User: An arginine on a helix of the target hydrogen-bonds to the backbone of this nanobody's CDR3 loop. The target is a P pilus assembly/Cpx signaling pathway, periplasmic inhibitor/zinc-resistance associated protein from Acidobacteriales bacterium 59-55.

Target: MSSKLNLTDDQKAKITPIIADRQTQMRALMADTSGRRLRKARKAKSIMSDSDKKIQAVLTSDQRKTYAQMKEQRKEQLQERRQQHAGSDMQ

Starting nanobody: EVQLVESGGGLVQPGGSLRLSCAASGYTGDIYYTGWYRQAPGKGREFVAAILSNGITVYADSVKGRFTISRDNSKNTVYLQMNSLRAEDTAVYYCAAVEGIFFAGDYWGQGTQVTVSS

Here is the predicted structure of the unmutated complex.
Amino acid sequence: MSSKLNLTDDQKAKITPIIADRQTQMRALMADTSGRRLRKARKAKSIMSDSDKKIQAVLTSDQRKTYAQMKEQRKEQLQERRQQHAGSDMQ
Amino acid sequence: EVQLVESGGGLVQPGGSLRLSCAASGYTGDIYYTGWYRQAPGKGREFVAAILSNGITVYADSVKGRFTISRDNSKNTVYLQMNSLRAEDTAVYYCAAVEGIFFAGDYWGQGTQVTVSS
Repeated sequence: MSSKLNLTDDQKAKITPIIADRQTQMRALMADTSGRRLRKARKAKSIMSDSDKKIQAVLTSDQRKTYAQMKEQRKEQLQERRQQHAGSDMQ
Repeated sequence: EVQLVESGGGLVQPGGSLRLSCAASGYTGDIYYTGWYRQAPGKGREFVAAILSNGITVYADSVKGRFTISRDNSKNTVYLQMNSLRAEDTAVYYCAAVEGIFFAGDYWGQGTQVTVSS
């Protein structure tokens, strides 16, 4: 899975805090009960986009190509899950 | 599914030490890292330390030199050794495991309270 990127140890060390920050923000967003689902979805996309940009800055150009393929595969998986769970993006 | 069980929290004086444990079970996929977060009252949850599947460790700047994360693979347990504790280390500490890099699923423990007070 993640081994397809062949990340170096240095790259892994740089990416880990980026992932940690993303997960912290996502957890805070999911814990906020005052927001509407659409607003939460937009914020979640923003959090993912910001972390994605930082991750790509750590990757080589060849790794970015592989990363783009992995993102497309994941997008297809999430679309299938949403179709199965219409009306419940948060559960 | 993955279950994470934390232990080792408590009350300690400034300058003291505590060791937190996170026992994991039920892993079915590749884990990118296992680590610790903490949340003080009225604040957001923040990253503390992580150990990657290949053994690399990563620390938040605020804890470097004072905290050490380690793992016992035979027990599927991750430890956080906390030395030179300060009042600002007071928080609920959560163990978390993160799968994958991109659209990571995560698993969280229930949290264990660490209180540093004289």

How should I read the outcomes?

Model: Every structure and binding verdict is a prediction from a modelled interface, not a measurement. Numbering is sequential along each chain, and all mutations are in the binder.

User: With phenylalanine in place of Tyr32 and leucine in place of Ile56, how well does it bind?

Model: Probably better, so this becomes the running best. In CDR1, Phe32 gives up hydrogen bonds to target Thr16 and the Lys12 backbone, and rests against Lys12, Ile15 and Ile19, a patch that plausibly suits a nonpolar ring. In CDR2, Leu56 extends its contact from target Asp9 to Lys12 and Ala13. Either mutation could be responsible.

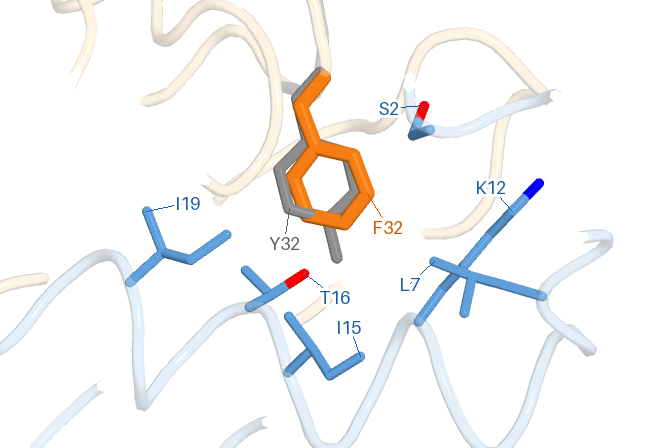
Phenylalanine in place of Tyr32 near target Lys12, Ile15 and Ile19, with the old side chain gray, the new orange and the target blue. Throughout, dashed lines are the polar contacts of just the one model drawn; the text follows the consensus of the predictions, so the two can differ.

User: Do phenylalanine in place of Leu56 and leucine in place of Phe103 destabilize the association?

Model: Yes, it is predicted to be less stable. Phe56 keeps only target Ala13, while Leu103 in CDR3 keeps target Met48 but loses Met26.

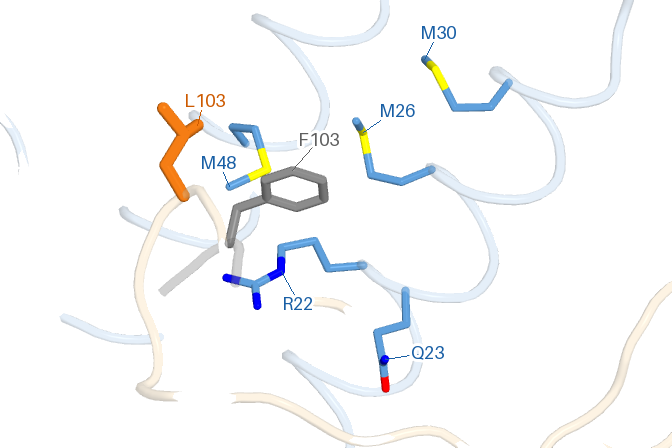
Leucine in place of Phe103, with target Met26 and Met48.

User: Should leucine in place of both Ala50 and Ala104 increase affinity?

Model: No, a large decrease is expected, with no reliable binding pose. The alanines only graze target Thr16 and Arg74, respectively. One leucine may not fit, but which is unclear.

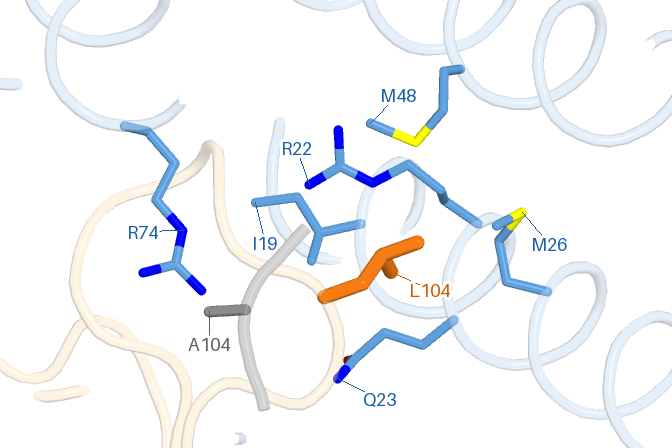
Leucine in place of Ala104, with target Arg22, Met48 and Arg74.

User: What happens to affinity with phenylalanine in place of Tyr33 and glutamine in place of Ala104?

Model: Predicted affinity rises, and both mutations stay. Phe33 adds target Ala20 to its contacts with Thr16 and Ile19, a largely nonpolar surface. Gln104 lies against target Arg74, which alanine hardly reaches.

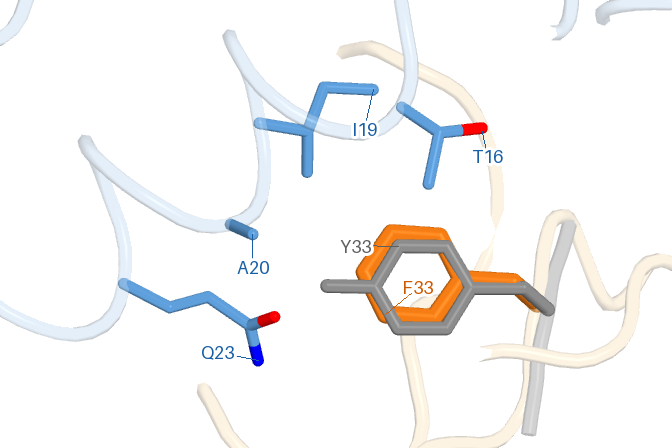
Phenylalanine in place of Tyr33, with target Thr16, Ile19 and Ala20.

User: With glycine in place of both Ala96 and Phe103, is binding worse than for the running best?

Model: No, it is predicted to be better, and both are kept. Position 96 still just brushes target Gln23. Position 103 loses target Met26, Met48 and a backbone hydrogen bond to Arg74. However, binder Ala97 gains a backbone hydrogen bond to target Gln23, and binder Trp108 reaches target Thr24. A more flexible CDR3 may settle more comfortably.

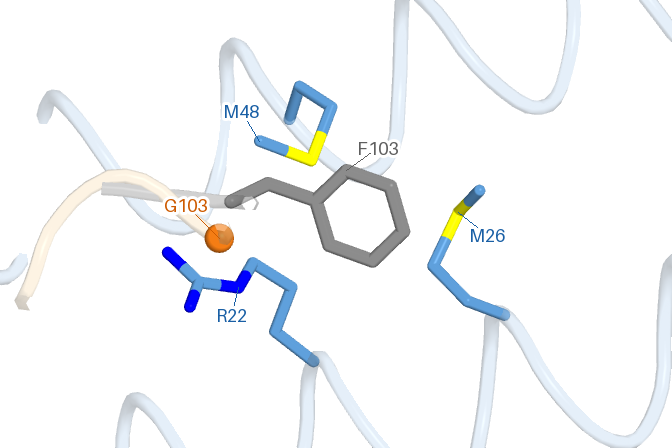
Glycine in place of Phe103, with target Arg22, Met26 and Met48.

User: How does it bind with glutamate in place of Leu52 and aspartate in place of Gly103?

Model: Probably far less well. Glu52 keeps target Lys12 and adds a hydrogen bond to Thr16, while Asp103 gains a backbone hydrogen bond to target Arg22. These gains don't explain the drop, though burying charges without salt bridges may be costly.

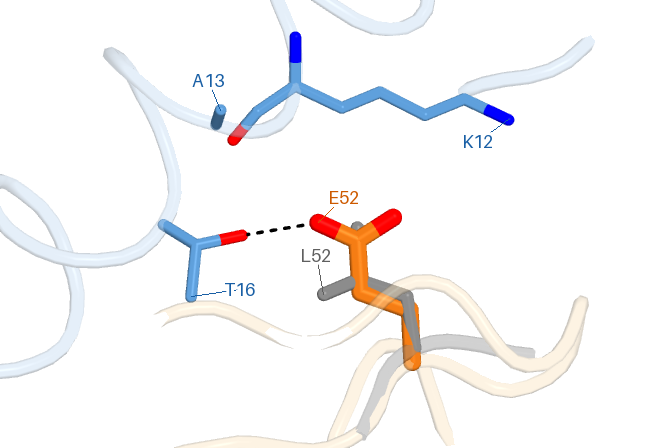
Glutamate in place of Leu52, with target Lys12 and Thr16.

User: Do tyrosine in place of Phe32 and phenylalanine in place of Val98 make the complex less stable?

Model: Yes, much less stable in the prediction. Phe32 sits against target Ser2, Ile15 and Ile19, whereas tyrosine makes only glancing contacts. In CDR3, Phe98 keeps target Gln23 but loses Ile19, so both mutations loosen the hold on that isoleucine.

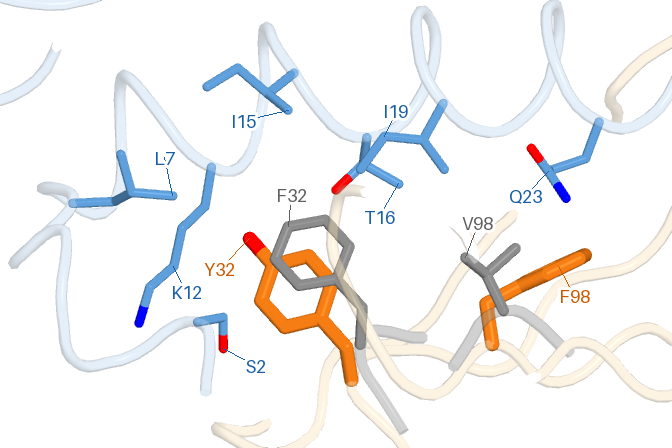
Tyrosine in place of Phe32 and phenylalanine in place of Val98, with target Ile15, Ile19 and Gln23.

User: Is higher affinity expected from methionine in place of Phe32 and tyrosine in place of Phe33?

Model: No, a decrease is expected. Met32 retains only target Ile19. Tyr33 keeps its neighbours and adds a hydrogen bond to the target's Ala20 backbone. Binder Asp106 gains a hydrogen bond to target Gln23 and a salt bridge to Arg27, but binder Tyr37 and Ala97 lose their bonds to Gln23.

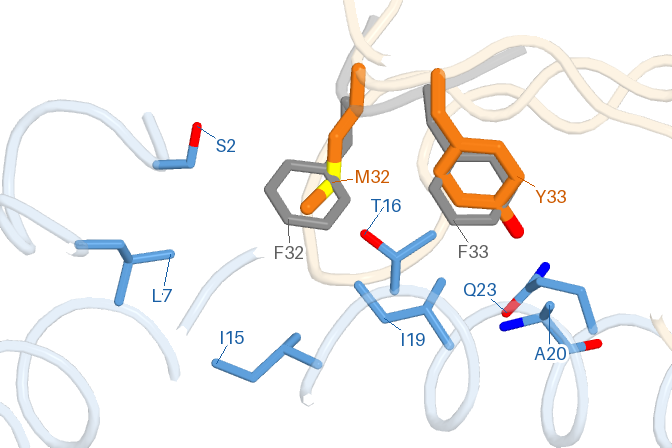
Methionine in place of Phe32 and tyrosine in place of Phe33, with target Ile15, Ile19 and Ala20.

User: Describe the effect of leucine in place of Asn54 and arginine in place of Leu56.

Model: Predicted affinity falls. Leucine cannot make Asn54's hydrogen bond to target Asp9. Arg56 forms salt bridges with target Asp9 and Asp10 but loses Lys12, and the new charge pairs apparently don't compensate.

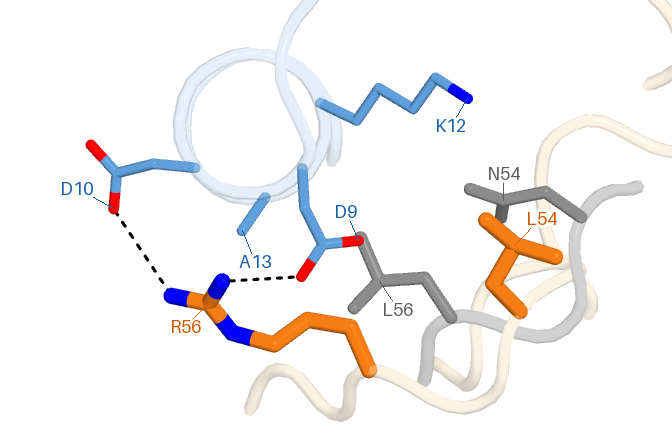
Leucine in place of Asn54 and arginine in place of Leu56, with target Asp9, Asp10 and Lys12.

User: Is a variant with tyrosine in place of Phe33 and leucine in place of Asn54 worse than the running best?

Model: Yes, it is predicted to be far worse, and no dependable pose emerges. Each mutation retains a pose in another pairing, so disturbing the ring over target Ile19 and the bond to target Asp9 together may be too much.

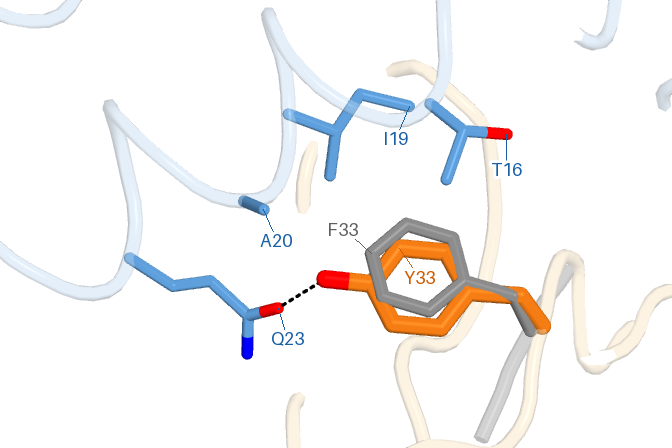
Tyrosine in place of Phe33, with target Thr16, Ile19 and Ala20.

User: How well does it bind with glycine in place of Phe32 and asparagine in place of Leu52?

Model: Probably far less well, and its placement is uncertain. Glycine removes the ring covering target Ile15 and Ile19, while asparagine puts a polar group where leucine meets target Lys12. Lost nonpolar contact is a likely cause.

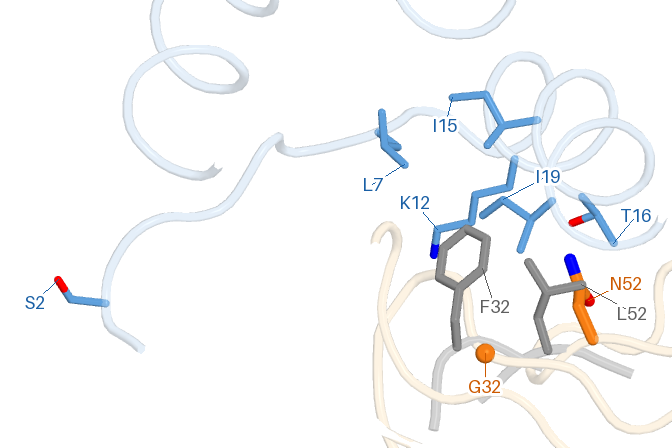
Glycine in place of Phe32 and asparagine in place of Leu52, with target Lys12, Ile15 and Ile19.

User: Do aspartate in place of Phe33 and threonine in place of Ile101 weaken the association?

Model: Yes, it is predicted to be much weaker, without a trustworthy pose. Both original side chains touch target Ile19, and Ile101 also reaches target Met1 and Ile55. Smaller, polar replacements probably suit this greasy surface poorly.

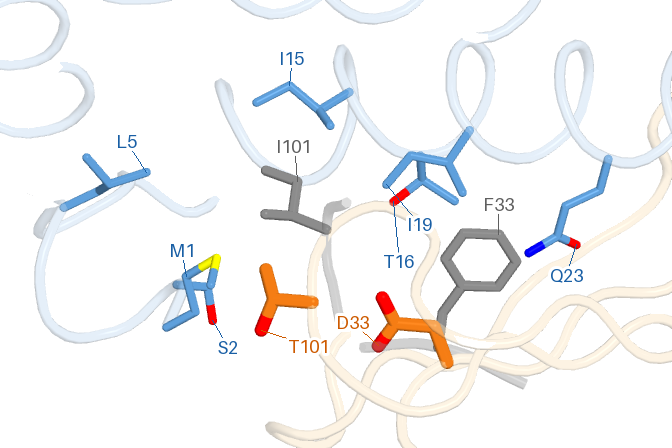
Aspartate in place of Phe33 and threonine in place of Ile101, with target Met1, Thr16 and Ile19.

User: Should isoleucine in place of Phe32 and proline in place of Leu52 raise affinity?

Model: No, a decrease is expected. Ile32 only skims target Ile19, and Pro52 trades target Lys12 for a faint touch on Thr16. Being hydrophobic seems insufficient without the right reach and shape.

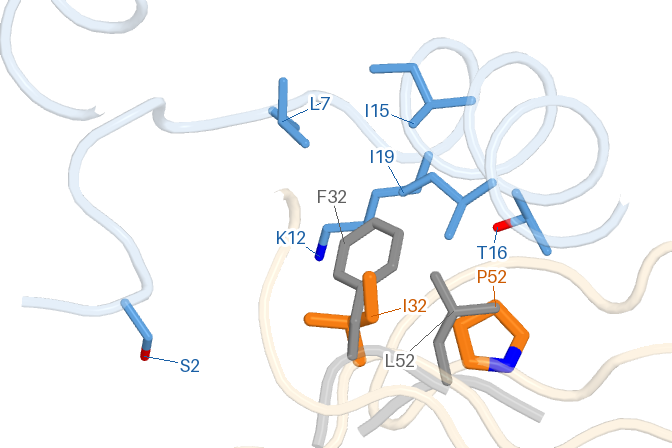
Isoleucine in place of Phe32 and proline in place of Leu52, with target Lys12, Thr16 and Ile19.

User: How does affinity respond to glycine in place of both Asn54 and Leu56?

Model: Predicted affinity falls. Neither glycine holds a lasting contact, so the hydrogen bond to target Asp9 and the leucine's packing against Asp9 and Lys12 disappear.

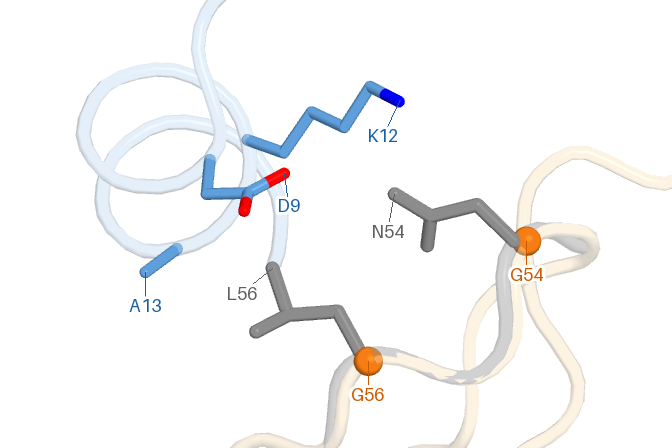
Glycine in place of Asn54 and Leu56, with target Asp9 and Lys12.

User: With alanine in place of Asp106 and threonine in place of Tyr107, is it worse than the running best?

Model: Yes, it is predicted to be worse. Ala106 scarcely reaches target Gln23, and position 107 loses its backbone hydrogen bond to that residue. So do binder Ala97 and, through its own hydrogen bond, Tyr37. Binder Gly103 gains a bond there, but the network around Gln23 thins.

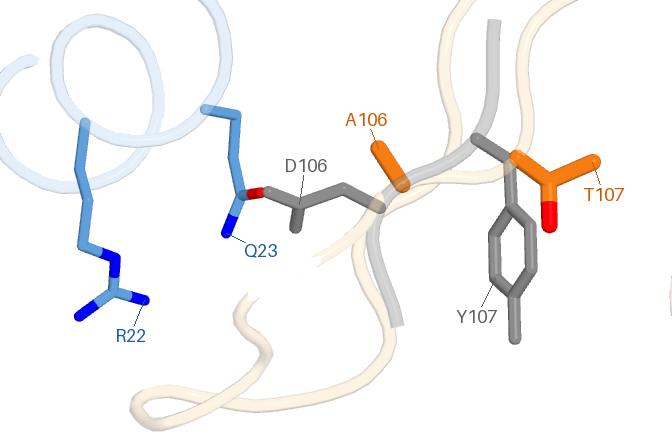
Alanine in place of Asp106 and threonine in place of Tyr107, with target Arg22 and Gln23.

User: How well does it bind with leucine in place of Thr28, isoleucine in place of Thr34 and leucine in place of Phe102?

Model: Probably better, making this the running best. Positions 28 and 34 have no stable target contact before or after. Leu102 keeps target Tyr67, Met70 and Lys71 but loses Met1. The contacts don't explain the gain, which could arise indirectly through loop shape.

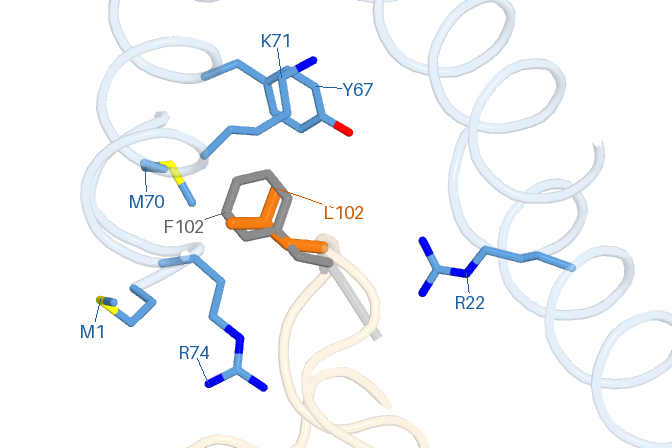
Leucine in place of Phe102, with target Tyr67, Met70 and Lys71.

User: Do asparagine in place of Leu56 and valine in place of Leu102 make the association less stable?

Model: Yes, lower stability is predicted, so the running best stands. Asn56 swaps packing against target Asp9 for a hydrogen bond. Val102 touches the same target residues as leucine, though perhaps less snugly.

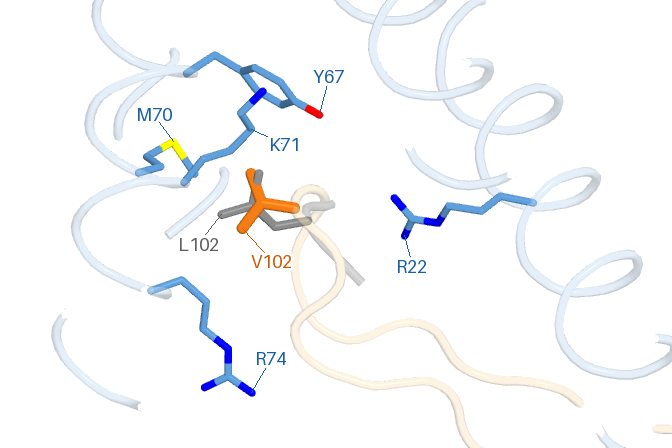
Valine in place of Leu102, with target Tyr67, Met70 and Lys71.

User: Which design is best overall, and what does this target want?

Model: The design from the step introducing Leu28, Ile34 and Leu102 is predicted to bind far better than the start, with a confidently modelled interface.

Final nanobody: EVQLVESGGGLVQPGGSLRLSCAASGYLGDIFFIGWYRQAPGKGREFVAAILSNGLTVYADSVKGRFTISRDNSKNTVYLQMNSLRAEDTAVYYCGAVEGILGQGDYWGQGTQVTVSS

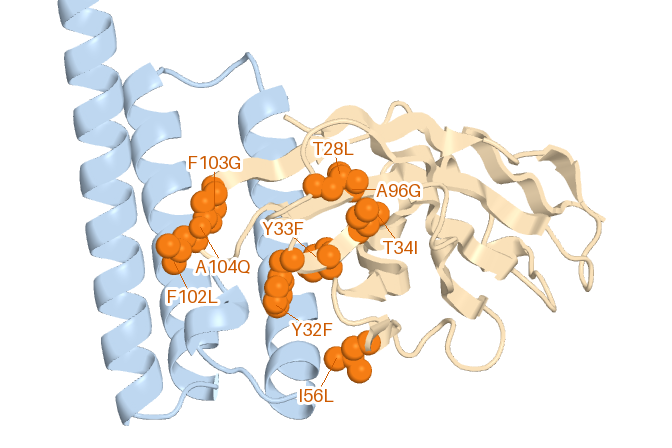
The final complex, with the target pale blue, the binder pale orange and side chains differing from the start as orange spheres.

The predictions favor nonpolar cover around target Ile15, Ile19 and Ala20, supplied by binder Phe32, Phe33, Val98 and Ile101. In CDR2, they favor Leu52 against target Lys12, with Asn54 bonding to target Asp9 and Leu56 beside it.

In CDR3, they favor glycine at 96 and 103, Leu102 against target Tyr67 and Met70, and Gln104 at target Arg74. Worth preserving are the binder backbone's bond to target Arg22 and the contacts of binder Tyr37, Ala97, Asp106 and Trp108 with target Gln23.

They disfavor smaller or polar replacements for the CDR1 rings, added charges at 52, 56 or 103, and enlarging 50 and 104 to leucine together. Because every step combines mutations, these preferences for individual positions remain inferences.